The target is a viral nucleoside diphosphate kinase.

Target sequence: MNQRTFALVKSGAVSRGSVPRILDIIRAGGLEIVREEAVVPLSLDVAKQLYCGKEDMPYWTILMVSVTGSSGVYAMVLEGPDAVKKWRAMMGASKCDGSPTWRDTIRGRFGGPGEADNAVHGSDSPEAAEREIELFFPCVKH

Starting minibinder sequence: QLSEEQRDEFLEAMEEFGPDGIIEIFRALLHDNPEVFKELFESSSSMRAWMEEAMKEGDKKKAKEFQKEVDEVMQ

Modelled complex:
Amino acid sequence: MNQRTFALVKSGAVSRGSVPRILDIIRAGGLEIVREEAVVPLSLDVAKQLYCGKEDMPYWTILMVSVTGSSGVYAMVLEGPDAVKKWRAMMGASKCDGSPTWRDTIRGRFGGPGEADNAVHGSDSPEAAEREIELFFPCVKH
Amino acid sequence: QLSEEQRDEFLEAMEEFGPDGIIEIFRALLHDNPEVFKELFESSSSMRAWMEEAMKEGDKKKAKEFQKEVDEVMQ
């Protein structure tokens, strides 16, 4: 069952040069990168749309900060079996959860100081994935 | 002025990051992308309230330095 999800490397990890290693981990995890684009910098308008519509996102301002750094972000569409769930598992928890495996997650390896710089974003549902993919990779063709 | 929901979100952030952590989050954006910082600061009353509360509760020297930096960007 091939599914697509949206994935983003956030400004902190981009600024640290982490994109190539993160891409290697994505591929090693069995997800195909079917779209990719550096967005330098991510406009505030697009960032607002990425994080809009969720009343229960208590850290919205902090999320905005995490993607609006001057180094920009790296946007991707990932494809594979159960890709939404798989990408989120690869990302890890947004903060250290005390588990010995958290340090092996992308967030554990590439996150910066403070939990606002947690390296990556991933869609939390297939419906969110469709919206976020369209936001960053709109179908503009003829 | 924070709504009740915004205040609940702020208290969760204070528990997670501490007041100095909140200051450093906003300070990092100010240094890295001052134009975006300025736009968010002007358009978001919750950001302004979070910064004000964090500066009251945090290290006074750090808060004073940050306020000076904010004033420079916003003038």

The structures and the effects of every sequence change are computed predictions, not measurements.

Swap in L29R + L40A and the binder is predicted to end up weaker than the starting design. Beforehand, binder L29 in helix 2 rests on target V65, and L40 in helix 3 on target L44 and M64. The variant cannot be placed reliably on the target, so its contacts are unknown. A charge beside valine and the loss of a large nonpolar side chain could each be responsible. The starting design stays.

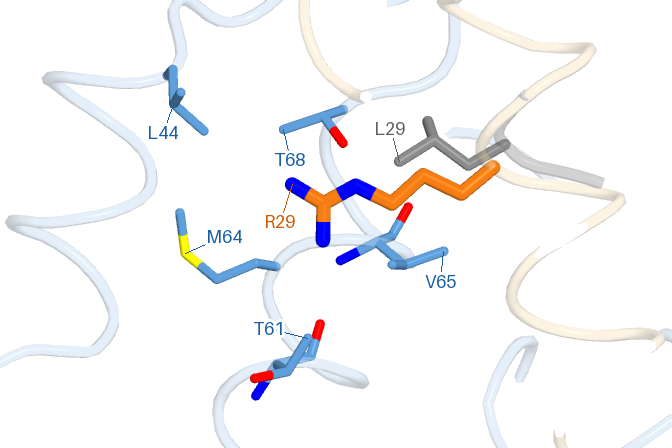
L29R, with the variant overlaid on the earlier pose, showing the old side chain in gray, the new in orange, and target L44, T61, M64, V65 and T68 in blue. Only one of the repeated predictions is pictured each time, with dashes for its possible hydrogen bonds; only those that persist from model to model count as bonds in the text.

After F10A + L29H, the binder shows a predicted gain in affinity over the starting design. In helix 1, F10 has no consistent partner, whereas A10 meets target Y59. Binder H29 keeps the contact with target V65 and adds T68, perhaps because histidine suits a border between nonpolar and polar surface. The binder also shifts, bringing its F17 against target A116 while its E9 leaves target P58 and its D32 leaves target G69. Neither swap can be credited alone, and both are carried forward.

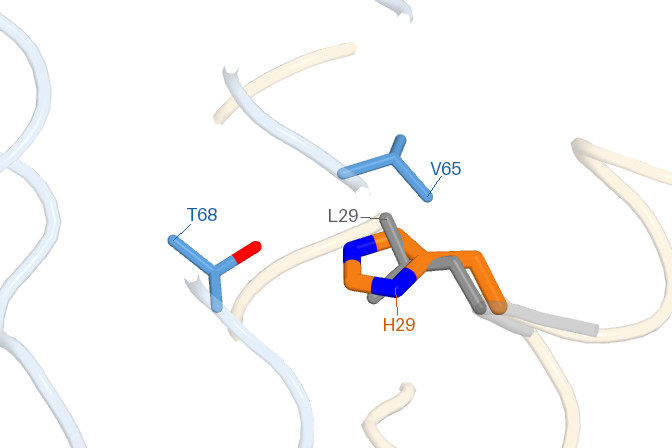
L29H beside target V65 and T68.

Following Q1D, the complex shows essentially unchanged binding in the prediction. At the binder's N-terminus, Q1 only grazes target C52, G53 and D124, and D1 finds no lasting partner. The binder shifts and its A10 leaves target Y59, apparently at little cost. The swap is not kept.

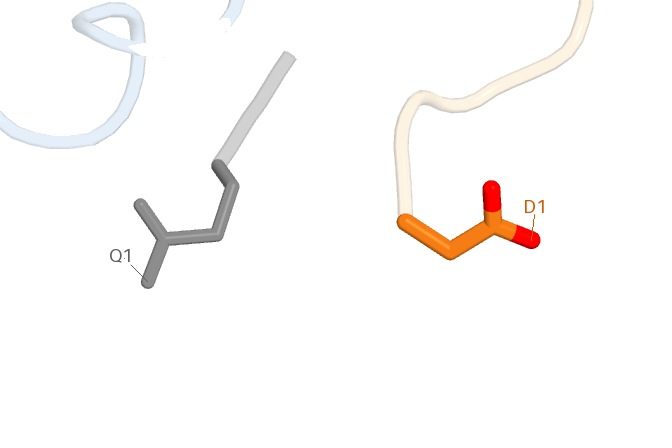
Q1D, with the old binder overlaid on the new pose and no target residue near enough to draw.

A13K neither helps nor hurts computed binding appreciably. In helix 1, A13 lies against target E115, while the longer K13 lies against target Y59. Lysine might be expected to pair with the glutamate, but no salt bridge appears, and one contact seems simply to replace another. Alanine stays.

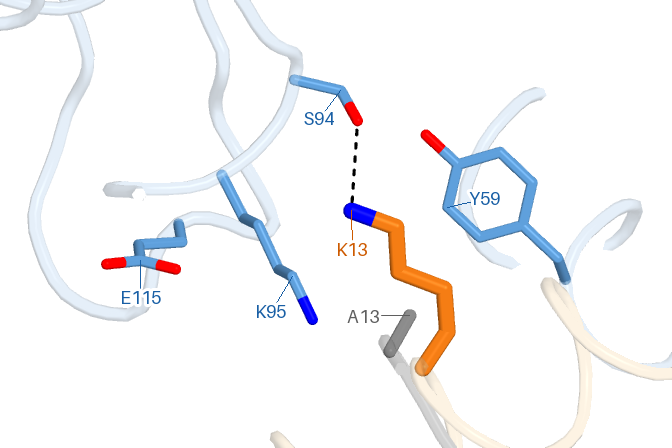
A13K among target Y59, S94, K95 and E115.

For the L2Q + R7E variant, the predicted effect is inconsequential. Binder L2, in the N-terminal loop, sits against target Y59, whereas Q2 only brushes Y59 and K54. In helix 1, R7 has no regular partner, but E7 reaches target Y59, and binder L40 picks up target W60. These gains may offset the looser contact at position 2. Neither swap is retained.

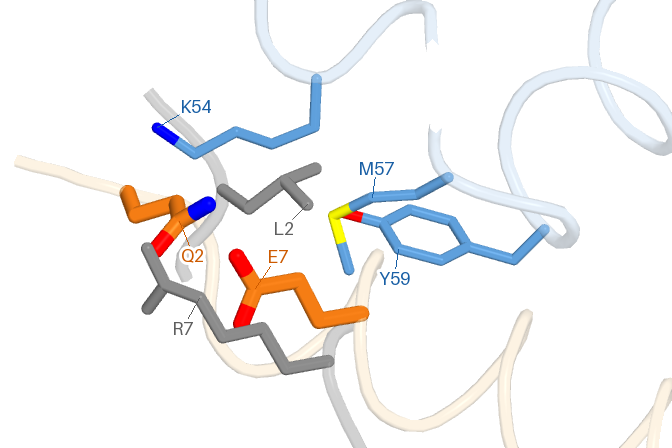
L2Q + R7E near target K54, M57 and Y59.

In short, H29L + H31K is expected to worsen binding. Restoring leucine at binder position 29 preserves the contact with target V65 but gives up T68. Position 31, also in helix 2, makes no sustained contact as either histidine or lysine. The lost threonine contact is therefore the likelier cause, although an indirect effect of K31 cannot be excluded. Both histidines stay.

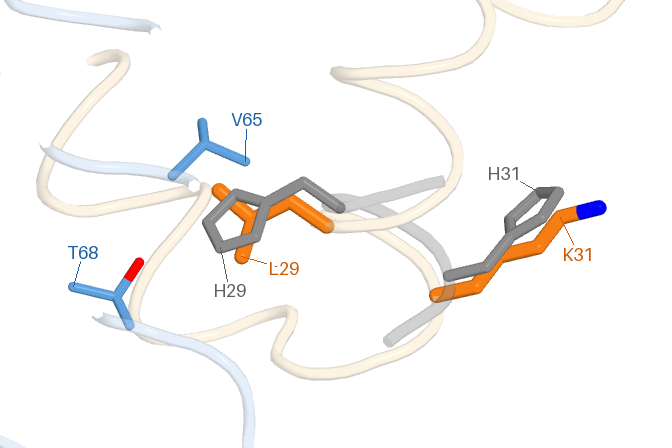
H29L + H31K with target V65 and T68.

Swap in E9L + A13V and the binder is predicted to bind much like the best design so far. In helix 1, E9 skims target S94 and E115, and L9 skims Y59 instead. Binder A13 contacts target E115, but V13 has no settled partner in the shifted pose. Neither new nonpolar side chain finds much surface to cover, which may explain the flat result, and both are set aside.

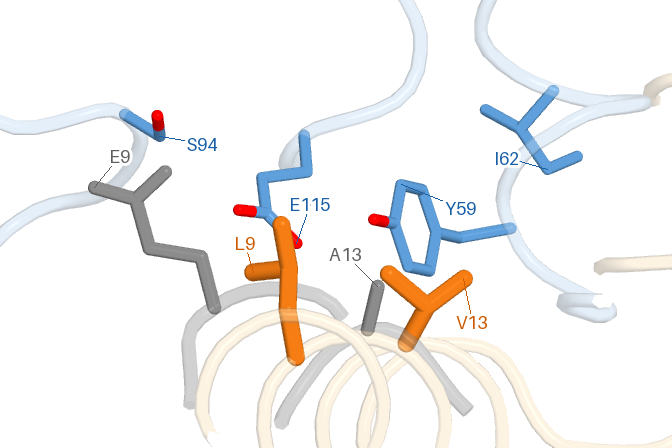
E9L + A13V with target Y59, I62, S94 and E115.

After Q1S, the binder shows rough parity in modelled affinity with the best design so far. Like aspartate, serine gives up the faint contacts with target C52, G53 and D124, and binder A10 again leaves target Y59 as the pose moves. The first residue seems to contribute little, and Q1 remains.

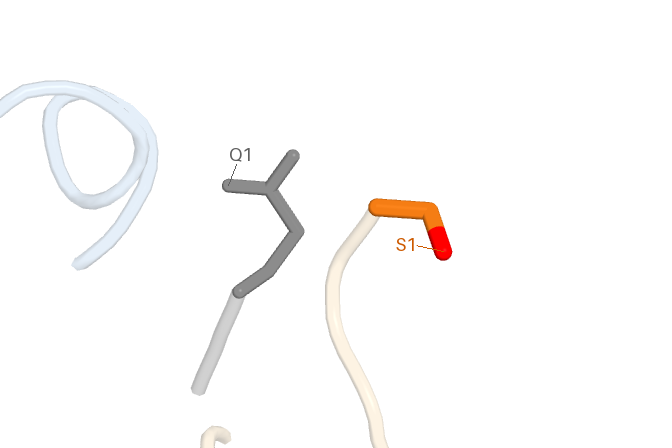
Q1S, with the old binder superimposed on the new pose and no target residue within drawing range.

Following Q1S + L2V, predicted binding is about unchanged. Binder S1 trades the glancing contacts of Q1 for similarly light ones with target L50, C52, D124 and R131. Binder V2 keeps the leucine's contact with target Y59 and adds Y51 and L63. Elsewhere, binder Q6 hydrogen-bonds to target H121 and binder L40 meets target W60. The contacts do not explain why these additions bring no benefit. The variant is dropped.

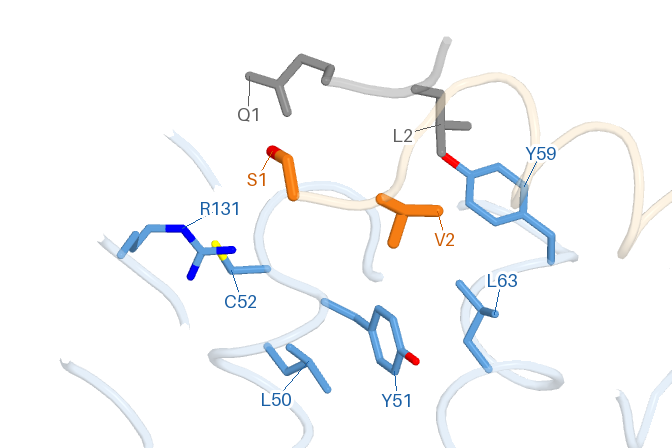
Q1S + L2V, with the old binder overlaid on the new pose, near target L50, Y51, C52, Y59, L63 and R131.

Evaluated alone, W50F greatly helps predicted binding. In helix 4, W50 lies against target P58, Y59 and I62, and the smaller F50 keeps P58 and I62. The binder settles into a new pose, in which its E5 and Q6 contact target M57, Q6 also hydrogen-bonds to the backbone of target D56, and its A10 leaves target Y59. Plausibly, the smaller ring still covers the nonpolar patch while letting helix 1 reach the neighboring target loop. F50 is carried forward.

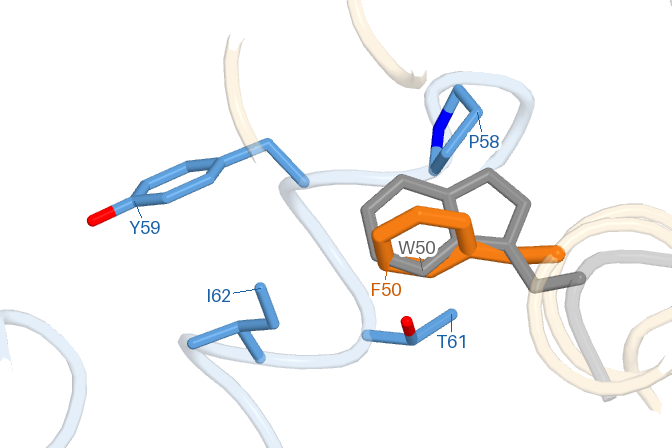
W50F beside target P58, Y59, T61 and I62.

The computed verdict on D32S + L40F is strongly detrimental. In helix 2, D32 hydrogen-bonds to the side chain and backbone of target S70, and S32 does likewise while also bonding through its own backbone. Binder F40 keeps the leucine's partners, target L44 and M64, and spreads onto W60, T61 and V65. The contacts alone do not account for the loss; the ring may crowd the target helix, or the aspartate's charge may matter. Both swaps are discarded.

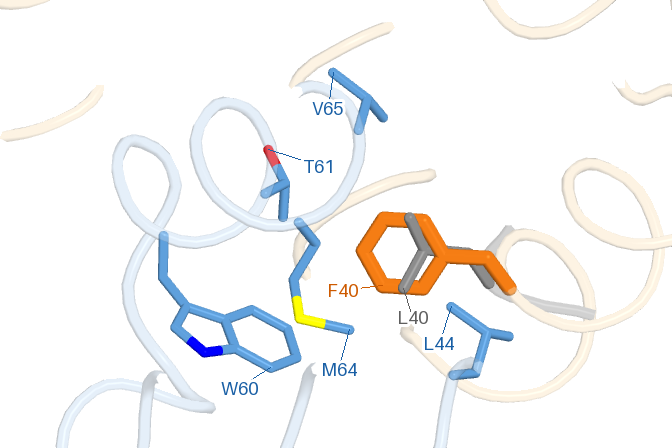
L40F among target L44, W60, T61, M64 and V65.

Put briefly, E9Q + S46W is expected to make binding far worse. In the current pose, binder E9 lies along target M57, P58 and Y59 and hydrogen-bonds to the Y59 backbone, whereas Q9 merely grazes target D56 and P58. In helix 4, S46 touches target D56, while W46 meets P58 and bonds to the E55 backbone. Binder E5 and Q6 also lose their hold on target D56 and M57. Either the altered bonding at position 9 or the bulk at 46 could be dislodging helix 1, and neither swap is kept.

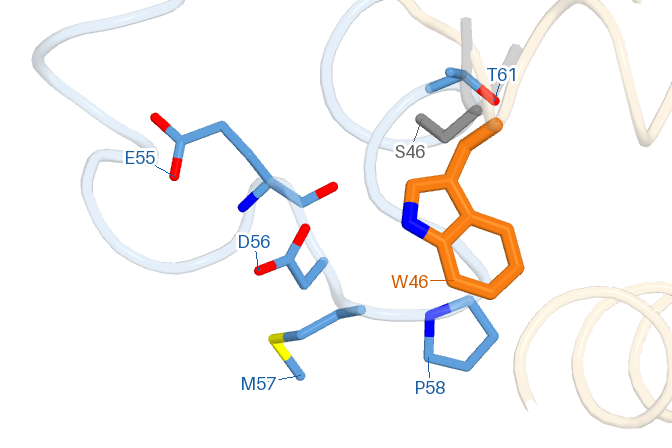
S46W with target E55, D56, M57, P58 and T61.

Swap in G21Y and the design ends up a weaker binder in the prediction. In helix 2, G21 has no stable contact, while Y21 reaches target A116 and hydrogen-bonds to the P113 backbone. However, binder E5 and Q6 again lose target M57, along with the bond to the D56 backbone. A large side chain here seems to gain one target loop at the expense of a more valuable one. Glycine stays.

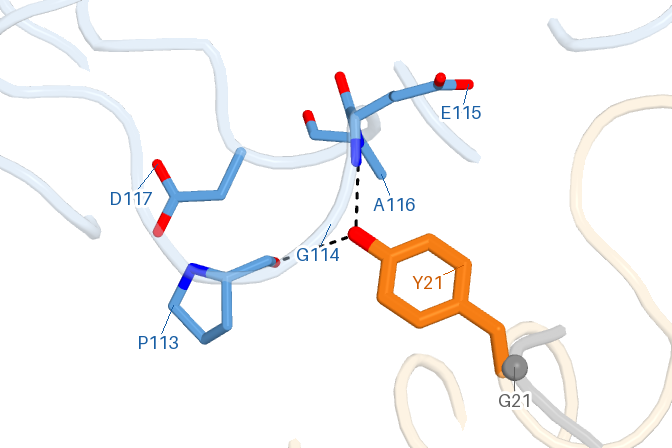
G21Y beside target P113, G114, E115, A116 and D117.

After A10M + V36H, the binder shows a large predicted loss in affinity relative to the best design so far. Binder position 10 contacts target P58 as either alanine or methionine. In helix 3, V36 rests on target L44, and H36 adds P41 and a hydrogen bond to the T68 backbone. No lost contact explains the result, though either larger side chain may fit poorly, and histidine brings polar atoms against a leucine. The variant is abandoned.

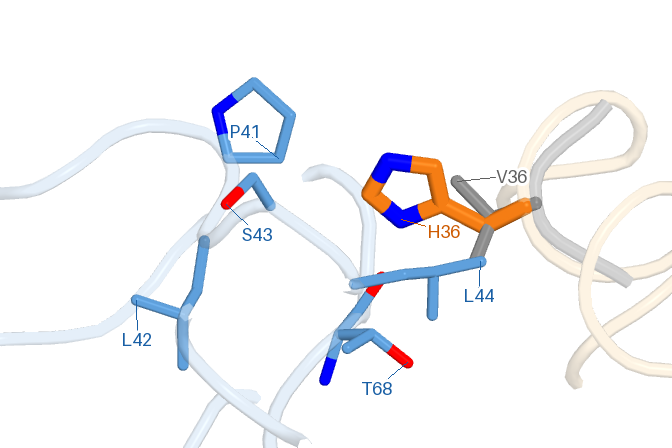
V36H near target P41, L42, S43, L44 and T68.

Following A13I, the complex shows improved computed binding. Binder A13 now scarcely reaches target Y59 and I62, whereas I13 sits against P58 and Y59. Target I62 also exchanges binder F17 for binder I25 as a partner. Isoleucine probably fills a gap over the proline and tyrosine rings. The charged lysine and shorter valine bring no such gain, although both belong to variants preceding the W50F shift, and valine comes paired with E9L. I13 is carried forward.

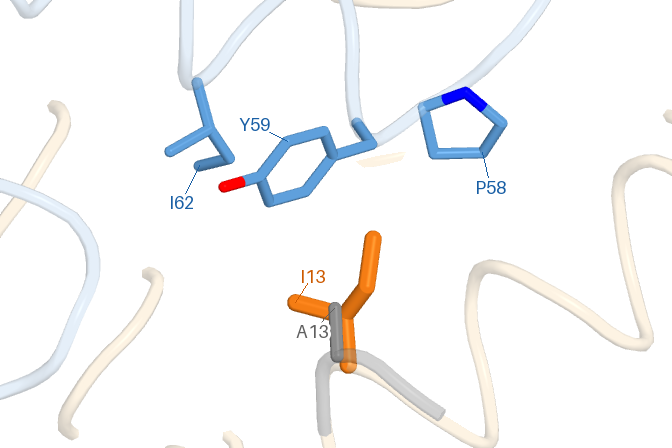
A13I beside target P58, Y59 and I62.

F26K + D32N severely hurts predicted binding. In helix 2, F26 covers target T61 and V65, and D32 touches and hydrogen-bonds to target S70. The variant has no dependable pose from which to read new contacts. Replacing an aromatic ring with a charge on this largely nonpolar surface is the likelier cause, but the effect of N32 cannot be separated. Neither swap is adopted.

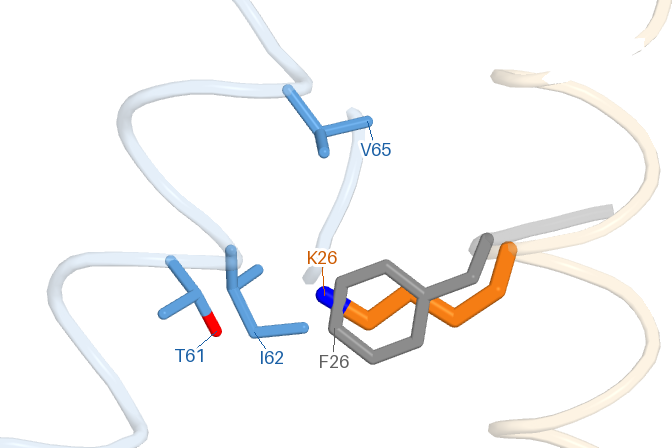
F26K, with the variant superimposed on the earlier pose, near target T61, I62 and V65.

For F17N + A49G, the predicted verdict is beneficial. In helix 1, F17 lies across target G114, E115 and A116, while N17 hydrogen-bonds to the E115 backbone. Position 49 in helix 4 has no persistent contact before or after, and binder E9 stops resting on target Y59 but keeps its bond to that backbone. An amide may suit the loop's exposed backbone better than a phenyl ring, though G49 could contribute indirectly. Both swaps are kept.

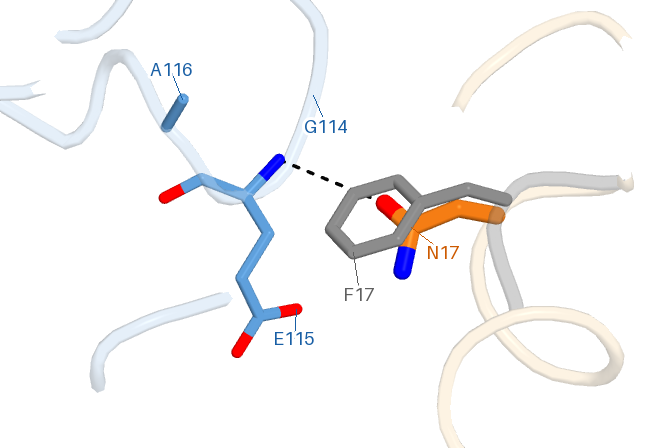
F17N beside target G114, E115 and A116.

The best design overall carries F10A + A13I + F17N + L29H + A49G + W50F. It is predicted to bind far better than the starting design, and its interface is modelled with confidence.

Final sequence: QLSEEQRDEALEIMEENGPDGIIEIFRAHLHDNPEVFKELFESSSSMRGFMEEAMKEGDKKKAKEFQKEVDEVMQ

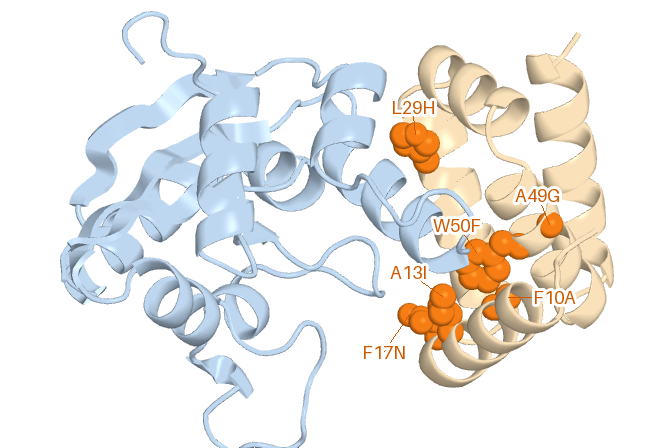
The final complex, with the target in pale blue, the binder in pale orange, and side chains that differ from the start as orange spheres.

The predictions favor a binder that covers the target's helical surface from P58 to V65, together with L44, using nonpolar side chains of fitting size. The clearest evidence comes from single swaps: phenylalanine rather than tryptophan at binder position 50, against target P58 and I62, and isoleucine at 13, against target P58 and Y59. Binder A10, I25, F26, V36, L40 and M47 complete this face, although none is tested alone.

Around that core, the favored side chains are polar and form hydrogen bonds, often to the target's backbone. Binder Q6 and E9 bond to target D56 and Y59, binder N17 to target E115, binder H29 and N33 to target T68, and binder D32 to target S70. Binder E16 adds a salt bridge to target K95.

The predictions argue against positive charge at binder positions 26 and 29, beside target V65, and against added bulk at 21. Paired swaps also cast doubt on enlarging positions 10, 36 and 46 and on replacing E9, D32 or L40, while changes at the first two residues make little difference. Extra contacts do not by themselves improve predicted binding, particularly when helix 1 loses its hold on target D56 and M57 in exchange.